A leucine on a beta strand lay at the heart of this site, on a protein from a Bifidobacterium ABC transporter. The starting design, an 87-residue minibinder, met it with both a helix and a strand. All structures and binding outcomes here were computed, not measured.

Target sequence: MISKIALISERSMRDLVYADDGSGESNIDFLFNMQTPEGRPWPHELTVHVEIRPEKAPNDSEPVFSADVCYAVAFSGEKVSDKLTPEMLADLWPYVRPELVVQLRRYDLSSAILPLSIGFEAGGHR

Starting design: MSERIRRALDMLRALRAQDPRLLDHIIVLLSADPDDPDPRVVPIPFEYEGGRYTLFLGLDLYAGLSEEERAEIIAEVRRIFEEARRQ

The predicted pose of the binder on its target:
Amino acid sequence: MISKIALISERSMRDLVYADDGSGESNIDFLFNMQTPEGRPWPHELTVHVEIRPEKAPNDSEPVFSADVCYAVAFSGEKVSDKLTPEMLADLWPYVRPELVVQLRRYDLSSAILPLSIGFEAGGHR
Amino acid sequence: MSERIRRALDMLRALRAQDPRLLDHIIVLLSADPDDPDPRVVPIPFEYEGGRYTLFLGLDLYAGLSEEERAEIIAEVRRIFEEARRQ
């Protein structure tokens, strides 16, 4: 269970160089990484990286939107992992999503592309 | 390997090259359908040089992948780790 969470850094940008051809569909990609850094006051730091691209954009094009948000996180309970688990991701997303909504709105971009929740599916479990 | 998965792996490669400490776990959610407010990710565990890692793929990308295709994706992730380690 999350006992403490605080935003410690953020960075975002909107790139207007790529011309949207009007296809209307976009892809959003997330990368989550959790570390247990030495010499830091909180036990964990979560980094979330987000990129949005038009679905038909060239692979080597810049995203139309990118963001990095970093949180300091502390968990309560006995099974605190050094590595991000599906359960931790699901618990963290409700804190991450509002920040991404704010970031998108600052750039006059719709937040409708963001999931309301992220869960895990048992298709790869055992 | 689909173009969407290739793009996500290229993103991982670029981020790993910037900071090799960043990537203990990878979450790839490659589809944000406005009509699907609750997408799911599938955890795919793997090992690299004695460490344990988990690749998370969006369910819509995971569906329809054979075991061979999943192994190929993991092999590519391992190559990305190896490239970053040598820098």

Each trial altered the binder and was compared with the reference, the best design up to that point.

## Trial 1: position 62

Changing tyrosine 62 to aspartate made binding far less likely, by the model. On the second helix, the tyrosine had only grazed the target's Gly123 and Gly124, and the variant could not be placed reliably. So light a contact hardly explained the loss; the ring may have supported the binder's own fold.

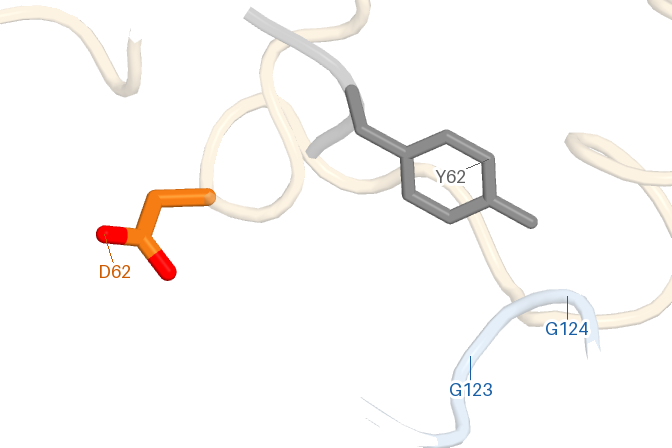
Tyrosine 62 to aspartate, overlaid on the earlier pose near target Gly123 and Gly124, with the old side chain gray, the new one orange and target residues blue. Each close-up shows one of several predicted models, with close polar atoms joined by dashes; the text counts only contacts that most of the models share.

## Trial 2: position 41

Predicted affinity fell with valine 41 to asparagine. This second-strand valine had rested against the target's Ile118 and Phe120, its backbone hydrogen-bonded to Gly119 and Glu121. No dependable pose remained, perhaps because a polar amide suited neither the strand nor its hydrophobic neighbors.

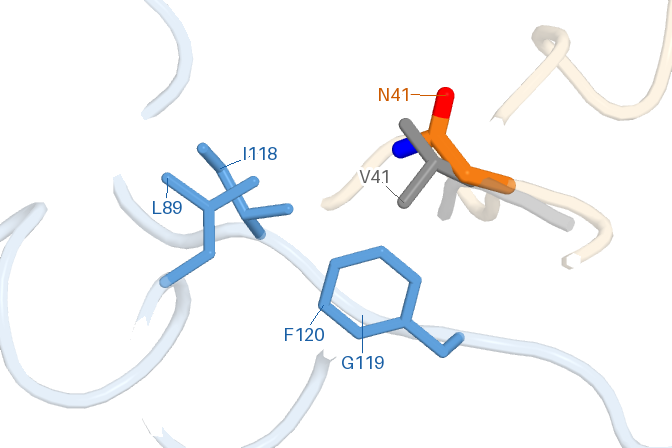
Valine 41 to asparagine beside target Leu89, Ile118, Gly119 and Phe120.

## Trial 3: position 23

Leucine 23 to glutamate was predicted to be advantageous and gave a new reference. Neither side chain at this loop position touched the target consistently, so the benefit may have been indirect. Binder Arg4 and His25 gained contact with target Asn27 and Asn33, respectively, while binder Arg52 lost a backbone hydrogen bond to target Lys83.

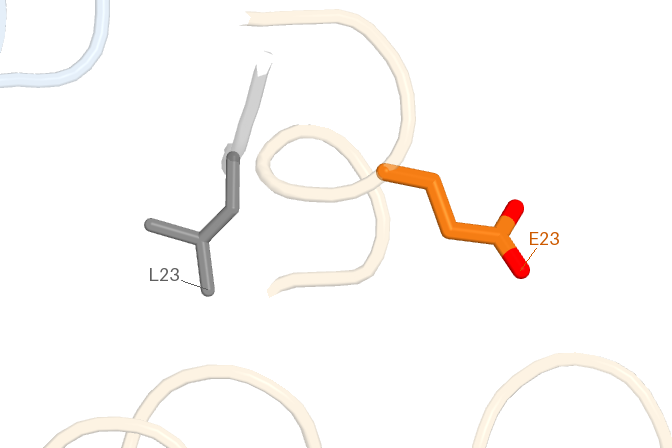
Leucine 23 to glutamate, overlaid on the new pose, with no target residue near enough to draw.

## Trial 4: position 27

Isoleucine 27 to valine was predicted to be tolerated, leaving the reference unchanged. Both branched side chains, on the first strand, only brushed the target's Leu31 and Phe32, so the extra carbon apparently added little.

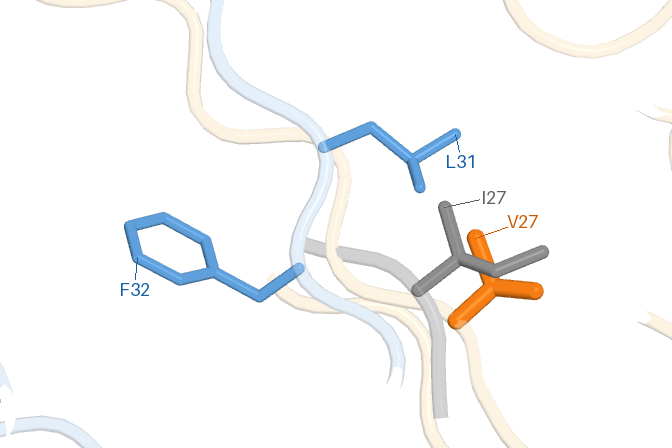
Isoleucine 27 to valine near target Leu31 and Phe32.

## Trial 5: position 59

With leucine 59 to lysine, predicted affinity held level, and the substitution was not kept. The lysine, on the second helix, preserved the leucine's contact with the target's Glu121 and added a salt bridge to it. Exposed ion pairs often gain little over interactions with water, which may have applied here.

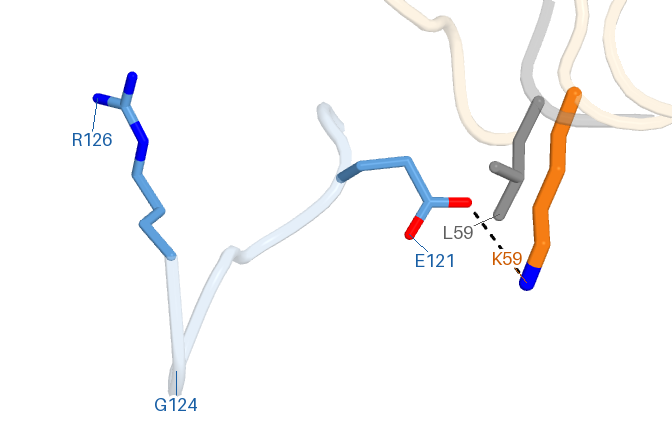
Leucine 59 to lysine near target Glu121, Gly124 and Arg126.

## Trial 6: position 32

Alanine 32 to glycine was computed to be neutral and was set aside. The first-strand alanine had shared a backbone hydrogen bond with the target's Ile28, whereas glycine merely skimmed Ser26, Asn27, Ile28 and Ile113. That bond seemed dispensable.

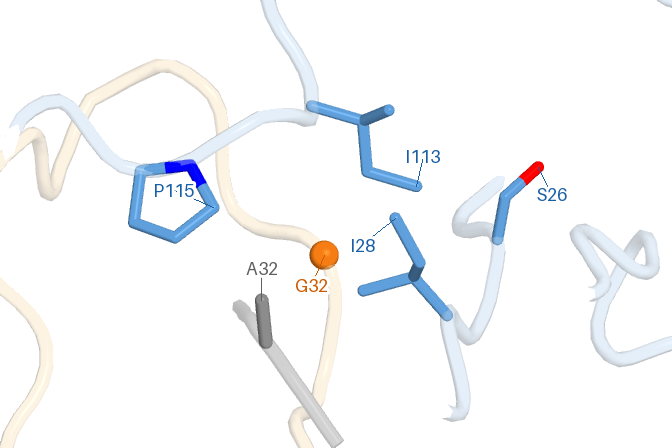
Alanine 32 to glycine near target Ser26, Ile28, Ile113 and Pro115.

## Trial 7: positions 11 and 59

Together, methionine 11 to isoleucine and leucine 59 to arginine were predicted to be severely damaging. The first-helix methionine had lain across the target's Asp29, His49 and Glu51, and the leucine against Glu121; the variant had no reliable pose. Since lysine had been tolerated at 59, the shorter, branched isoleucine was the likelier cause, though neither substitution was tested alone.

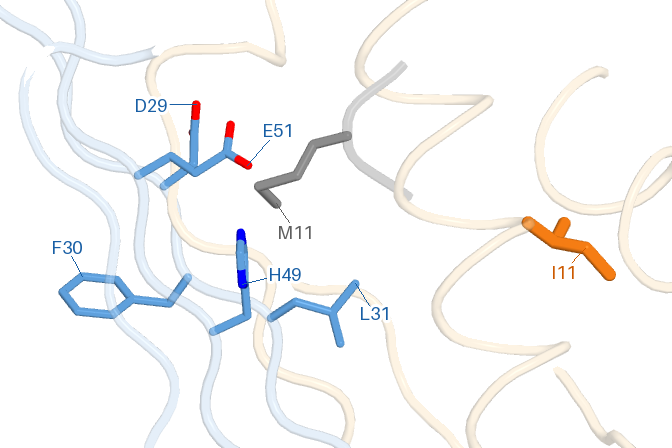
Methionine 11 to isoleucine, overlaid on the earlier pose by target Asp29, Leu31, His49 and Glu51.

## Trial 8: position 37

Proline 37 to glutamate left predicted affinity about the same and was not adopted. Both residues at this loop position leaned on the target's Leu116 and hydrogen-bonded to it through the backbone, suggesting that the contact did not need the proline ring.

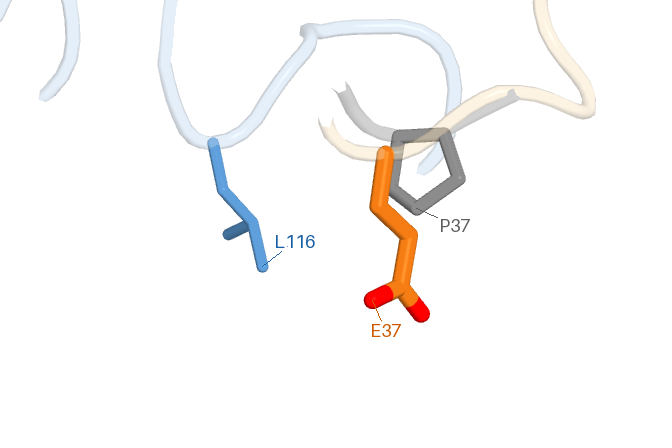
Proline 37 to glutamate beside target Leu116.

## Trial 9: position 56

Phenylalanine 56 to lysine was expected to reduce affinity. From the third strand, the ring had covered the target's Thr85 and Pro86; lysine reached Phe120 instead. Aromatic rings pack well on proline, and new contacts elsewhere apparently did not make up for that loss.

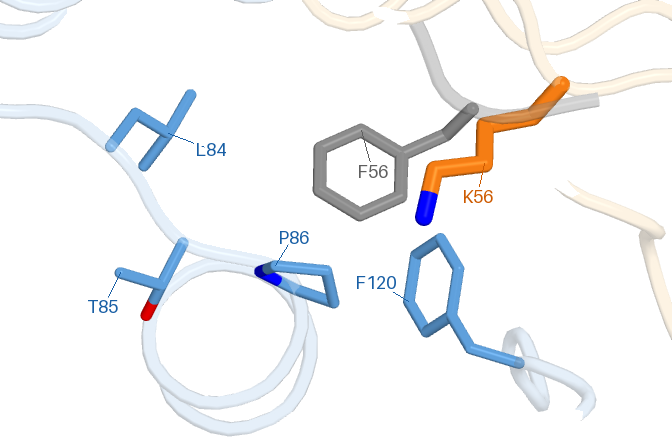
Phenylalanine 56 to lysine among target Leu84, Thr85, Pro86 and Phe120.

## Trial 10: positions 28 and 59

Combining valine 28 to aspartate with leucine 59 to alanine made predicted affinity fall sharply. The first-strand valine had sat against the target's Phe32 and the leucine against Glu121, but the variant found no trustworthy pose. Burying a carboxylate among hydrophobic residues was a plausible cause, although the smaller alanine may have contributed.

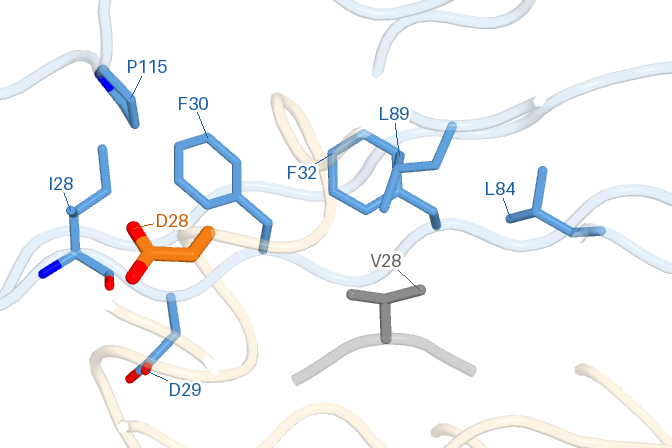
Valine 28 to aspartate, overlaid on the earlier pose near target Phe30, Phe32, Leu84 and Leu89.

## Trial 11: position 21

Arginine 21 to glutamine made binding neither more nor less likely, by the model, so the reference stood. The loop arginine had only just reached the target's Asn33 and Gln35, and glutamine made no lasting contact. The charge seemed to matter little.

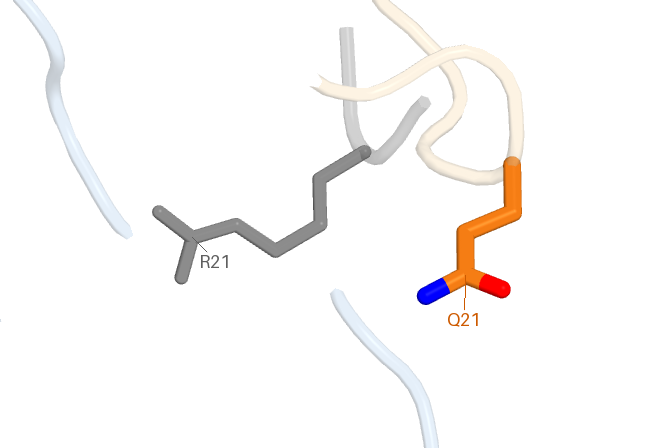
Arginine 21 to glutamine, overlaid on the new pose, with no target residue near enough to draw.

## Trial 12: positions 15 and 21

Leucine 15 to arginine with arginine 21 to threonine was expected to enhance affinity greatly, and this variant became the reference. On the first helix, Arg15 kept the leucine's packing against the target's Leu31 and His49 and added a salt bridge to Asp68. Binder Thr21 scarcely touched target Gln35. The first strand also gained hydrophobic contacts, while backbone bonds to target Gly119 disappeared. Arginine's long stem and charged tip offered the likelier explanation, but the pair was not separated.

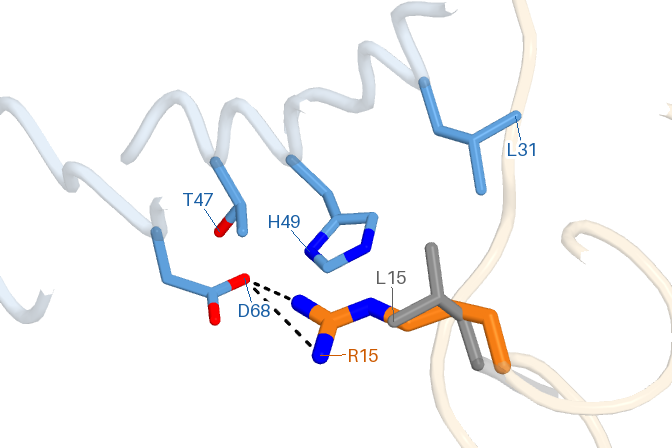
Leucine 15 to arginine near target Leu31, Thr47, His49 and Asp68.

## Trial 13: position 39

Proline 39 to alanine was computed to be unfavorable. Alanine retained this loop's contact with the target's Pro115, reached Ile118, and formed backbone hydrogen bonds with Ser117 and Gly119. However, binder Ile26 lost its packing on target Phe32, Thr85 and Leu89. A looser loop may have gained local bonds at the expense of that more valuable patch.

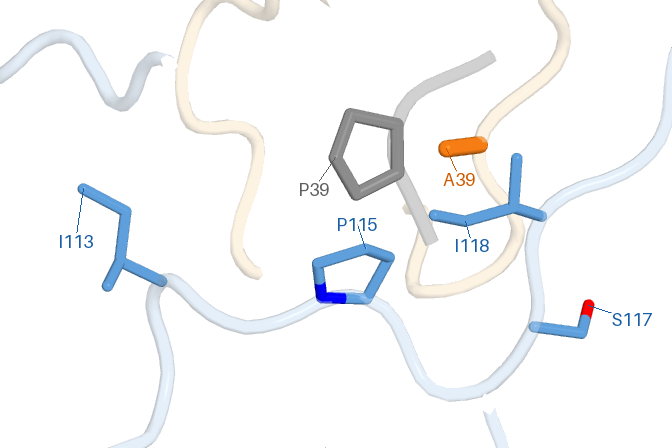
Proline 39 to alanine near target Ile113, Pro115, Ser117 and Ile118.

## Trial 14: position 42

Valine 42 to histidine made binding less likely, by the model. Both residues, on the second strand, barely met the target's Glu121, so local contacts did not explain the result. The pose shifted, costing binder Arg4 its salt bridge to target Asp29 and binder Ile26 its backbone bond to target Phe32.

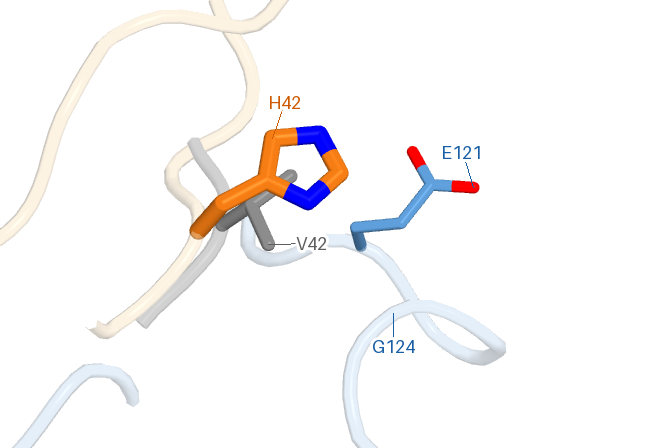
Valine 42 to histidine, overlaid on the new pose near target Glu121 and Gly124.

## Trial 15: position 31

Predicted affinity rose with serine 31 to methionine, which was carried into the reference. This first-strand position traded a hydrogen bond to the target's Asn27 for packing against Glu25 and Glu55, plausibly because methionine could reach their carbon stems. Binder His25 also gained packing and a hydrogen bond at target Met34.

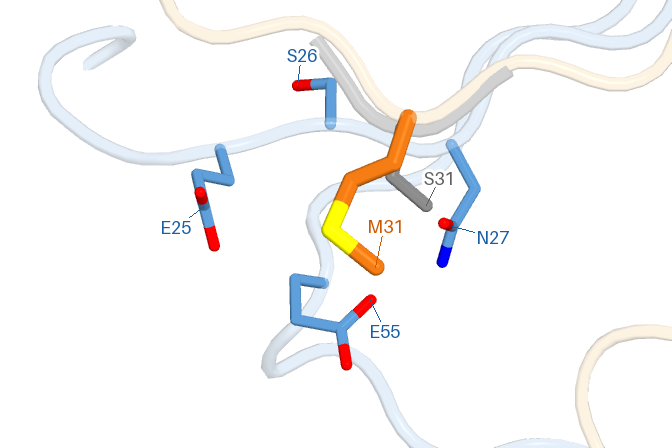
Serine 31 to methionine among target Glu25, Ser26, Asn27 and Glu55.

## Trial 16: positions 15 and 43

Arginine 15 to asparagine, paired with proline 43 to serine, was computed to be strongly unfavorable. The short asparagine lost the target's Asp68 and His49 and only grazed Leu31. On the second strand, serine gave up the proline's contact with target Phe120. Either loss could have mattered.

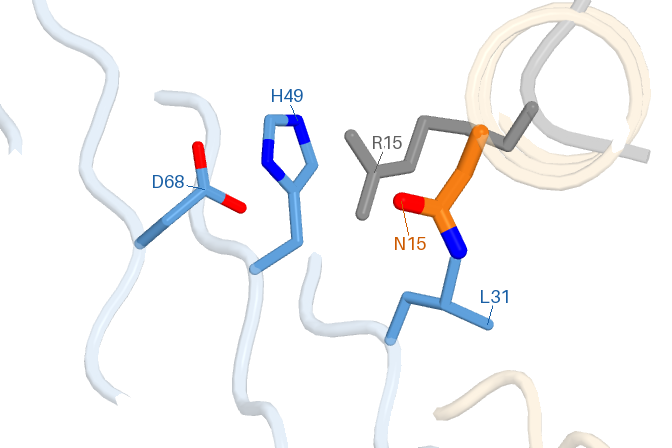
Arginine 15 to asparagine near target Leu31, His49 and Asp68.

## Trial 17: positions 23 and 41

Glutamate 23 to isoleucine with valine 41 to isoleucine was predicted to be tolerated, without displacing the reference. By this stage Glu23 had acquired a salt bridge to the target's Lys83; isoleucine lost it but kept a backbone hydrogen bond to Asn33. Binder Val41 had brushed target Gly119, and Ile41 likewise made only glancing contacts, with Ser117, Ile118, Glu121 and Ala122. The salt bridge seemed inessential, unless the two substitutions offset each other.

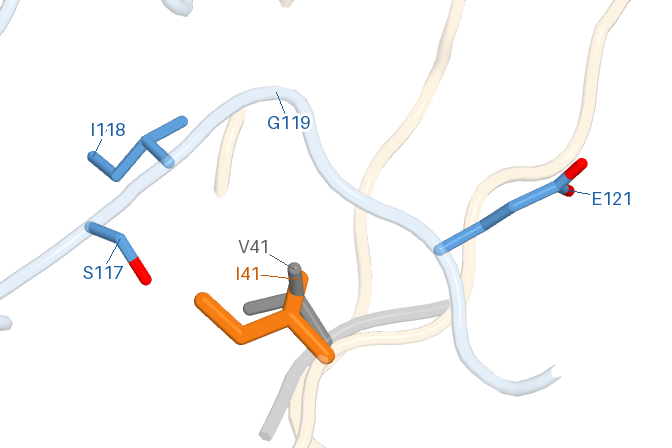
Valine 41 to isoleucine near target Ser117, Ile118, Gly119 and Glu121.

## The final design

The best design came from trial 15 and carried leucine 15 to arginine, arginine 21 to threonine, leucine 23 to glutamate and serine 31 to methionine. It had a confidently modelled interface and was far more likely to bind than the start, by the model.

Final sequence: MSERIRRALDMLRARRAQDPTLEDHIIVLLMADPDDPDPRVVPIPFEYEGGRYTLFLGLDLYAGLSEEERAEIIAEVRRIFEEARRQ

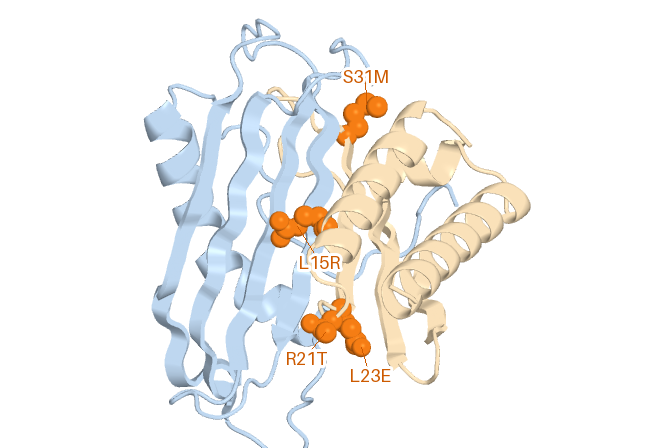
The final complex, with the target pale blue, the binder pale orange and side chains that differ from the start as orange spheres.

## What the target wanted

The predictions favored a binder strand, spanning positions 25 to 32, paired through its backbone with the target's Ser26 to Phe32. Hydrophobic Ile26 and Val28 met the patch around target Phe30, Phe32 and Leu89, while a long, flexible side chain at 31 reached target Glu25 and Glu55.

On the first helix, the favored designs laid Met11 and Arg15 across the target's Leu31 and His49, with the arginine extending to Asp68. Elsewhere on the binder, they kept aromatic rings at 56 and 62, prolines at 39 and 43, valine at 42, and a branched hydrophobic residue at 41. The evidence for positions 11, 15, 28 and 43 came only from paired substitutions.

The model disfavored polar or charged replacements at hydrophobic contacts, unless they preserved the packing, and changes that disturbed binder Ile26. Extra hydrogen bonds or salt bridges did not by themselves ensure higher predicted affinity.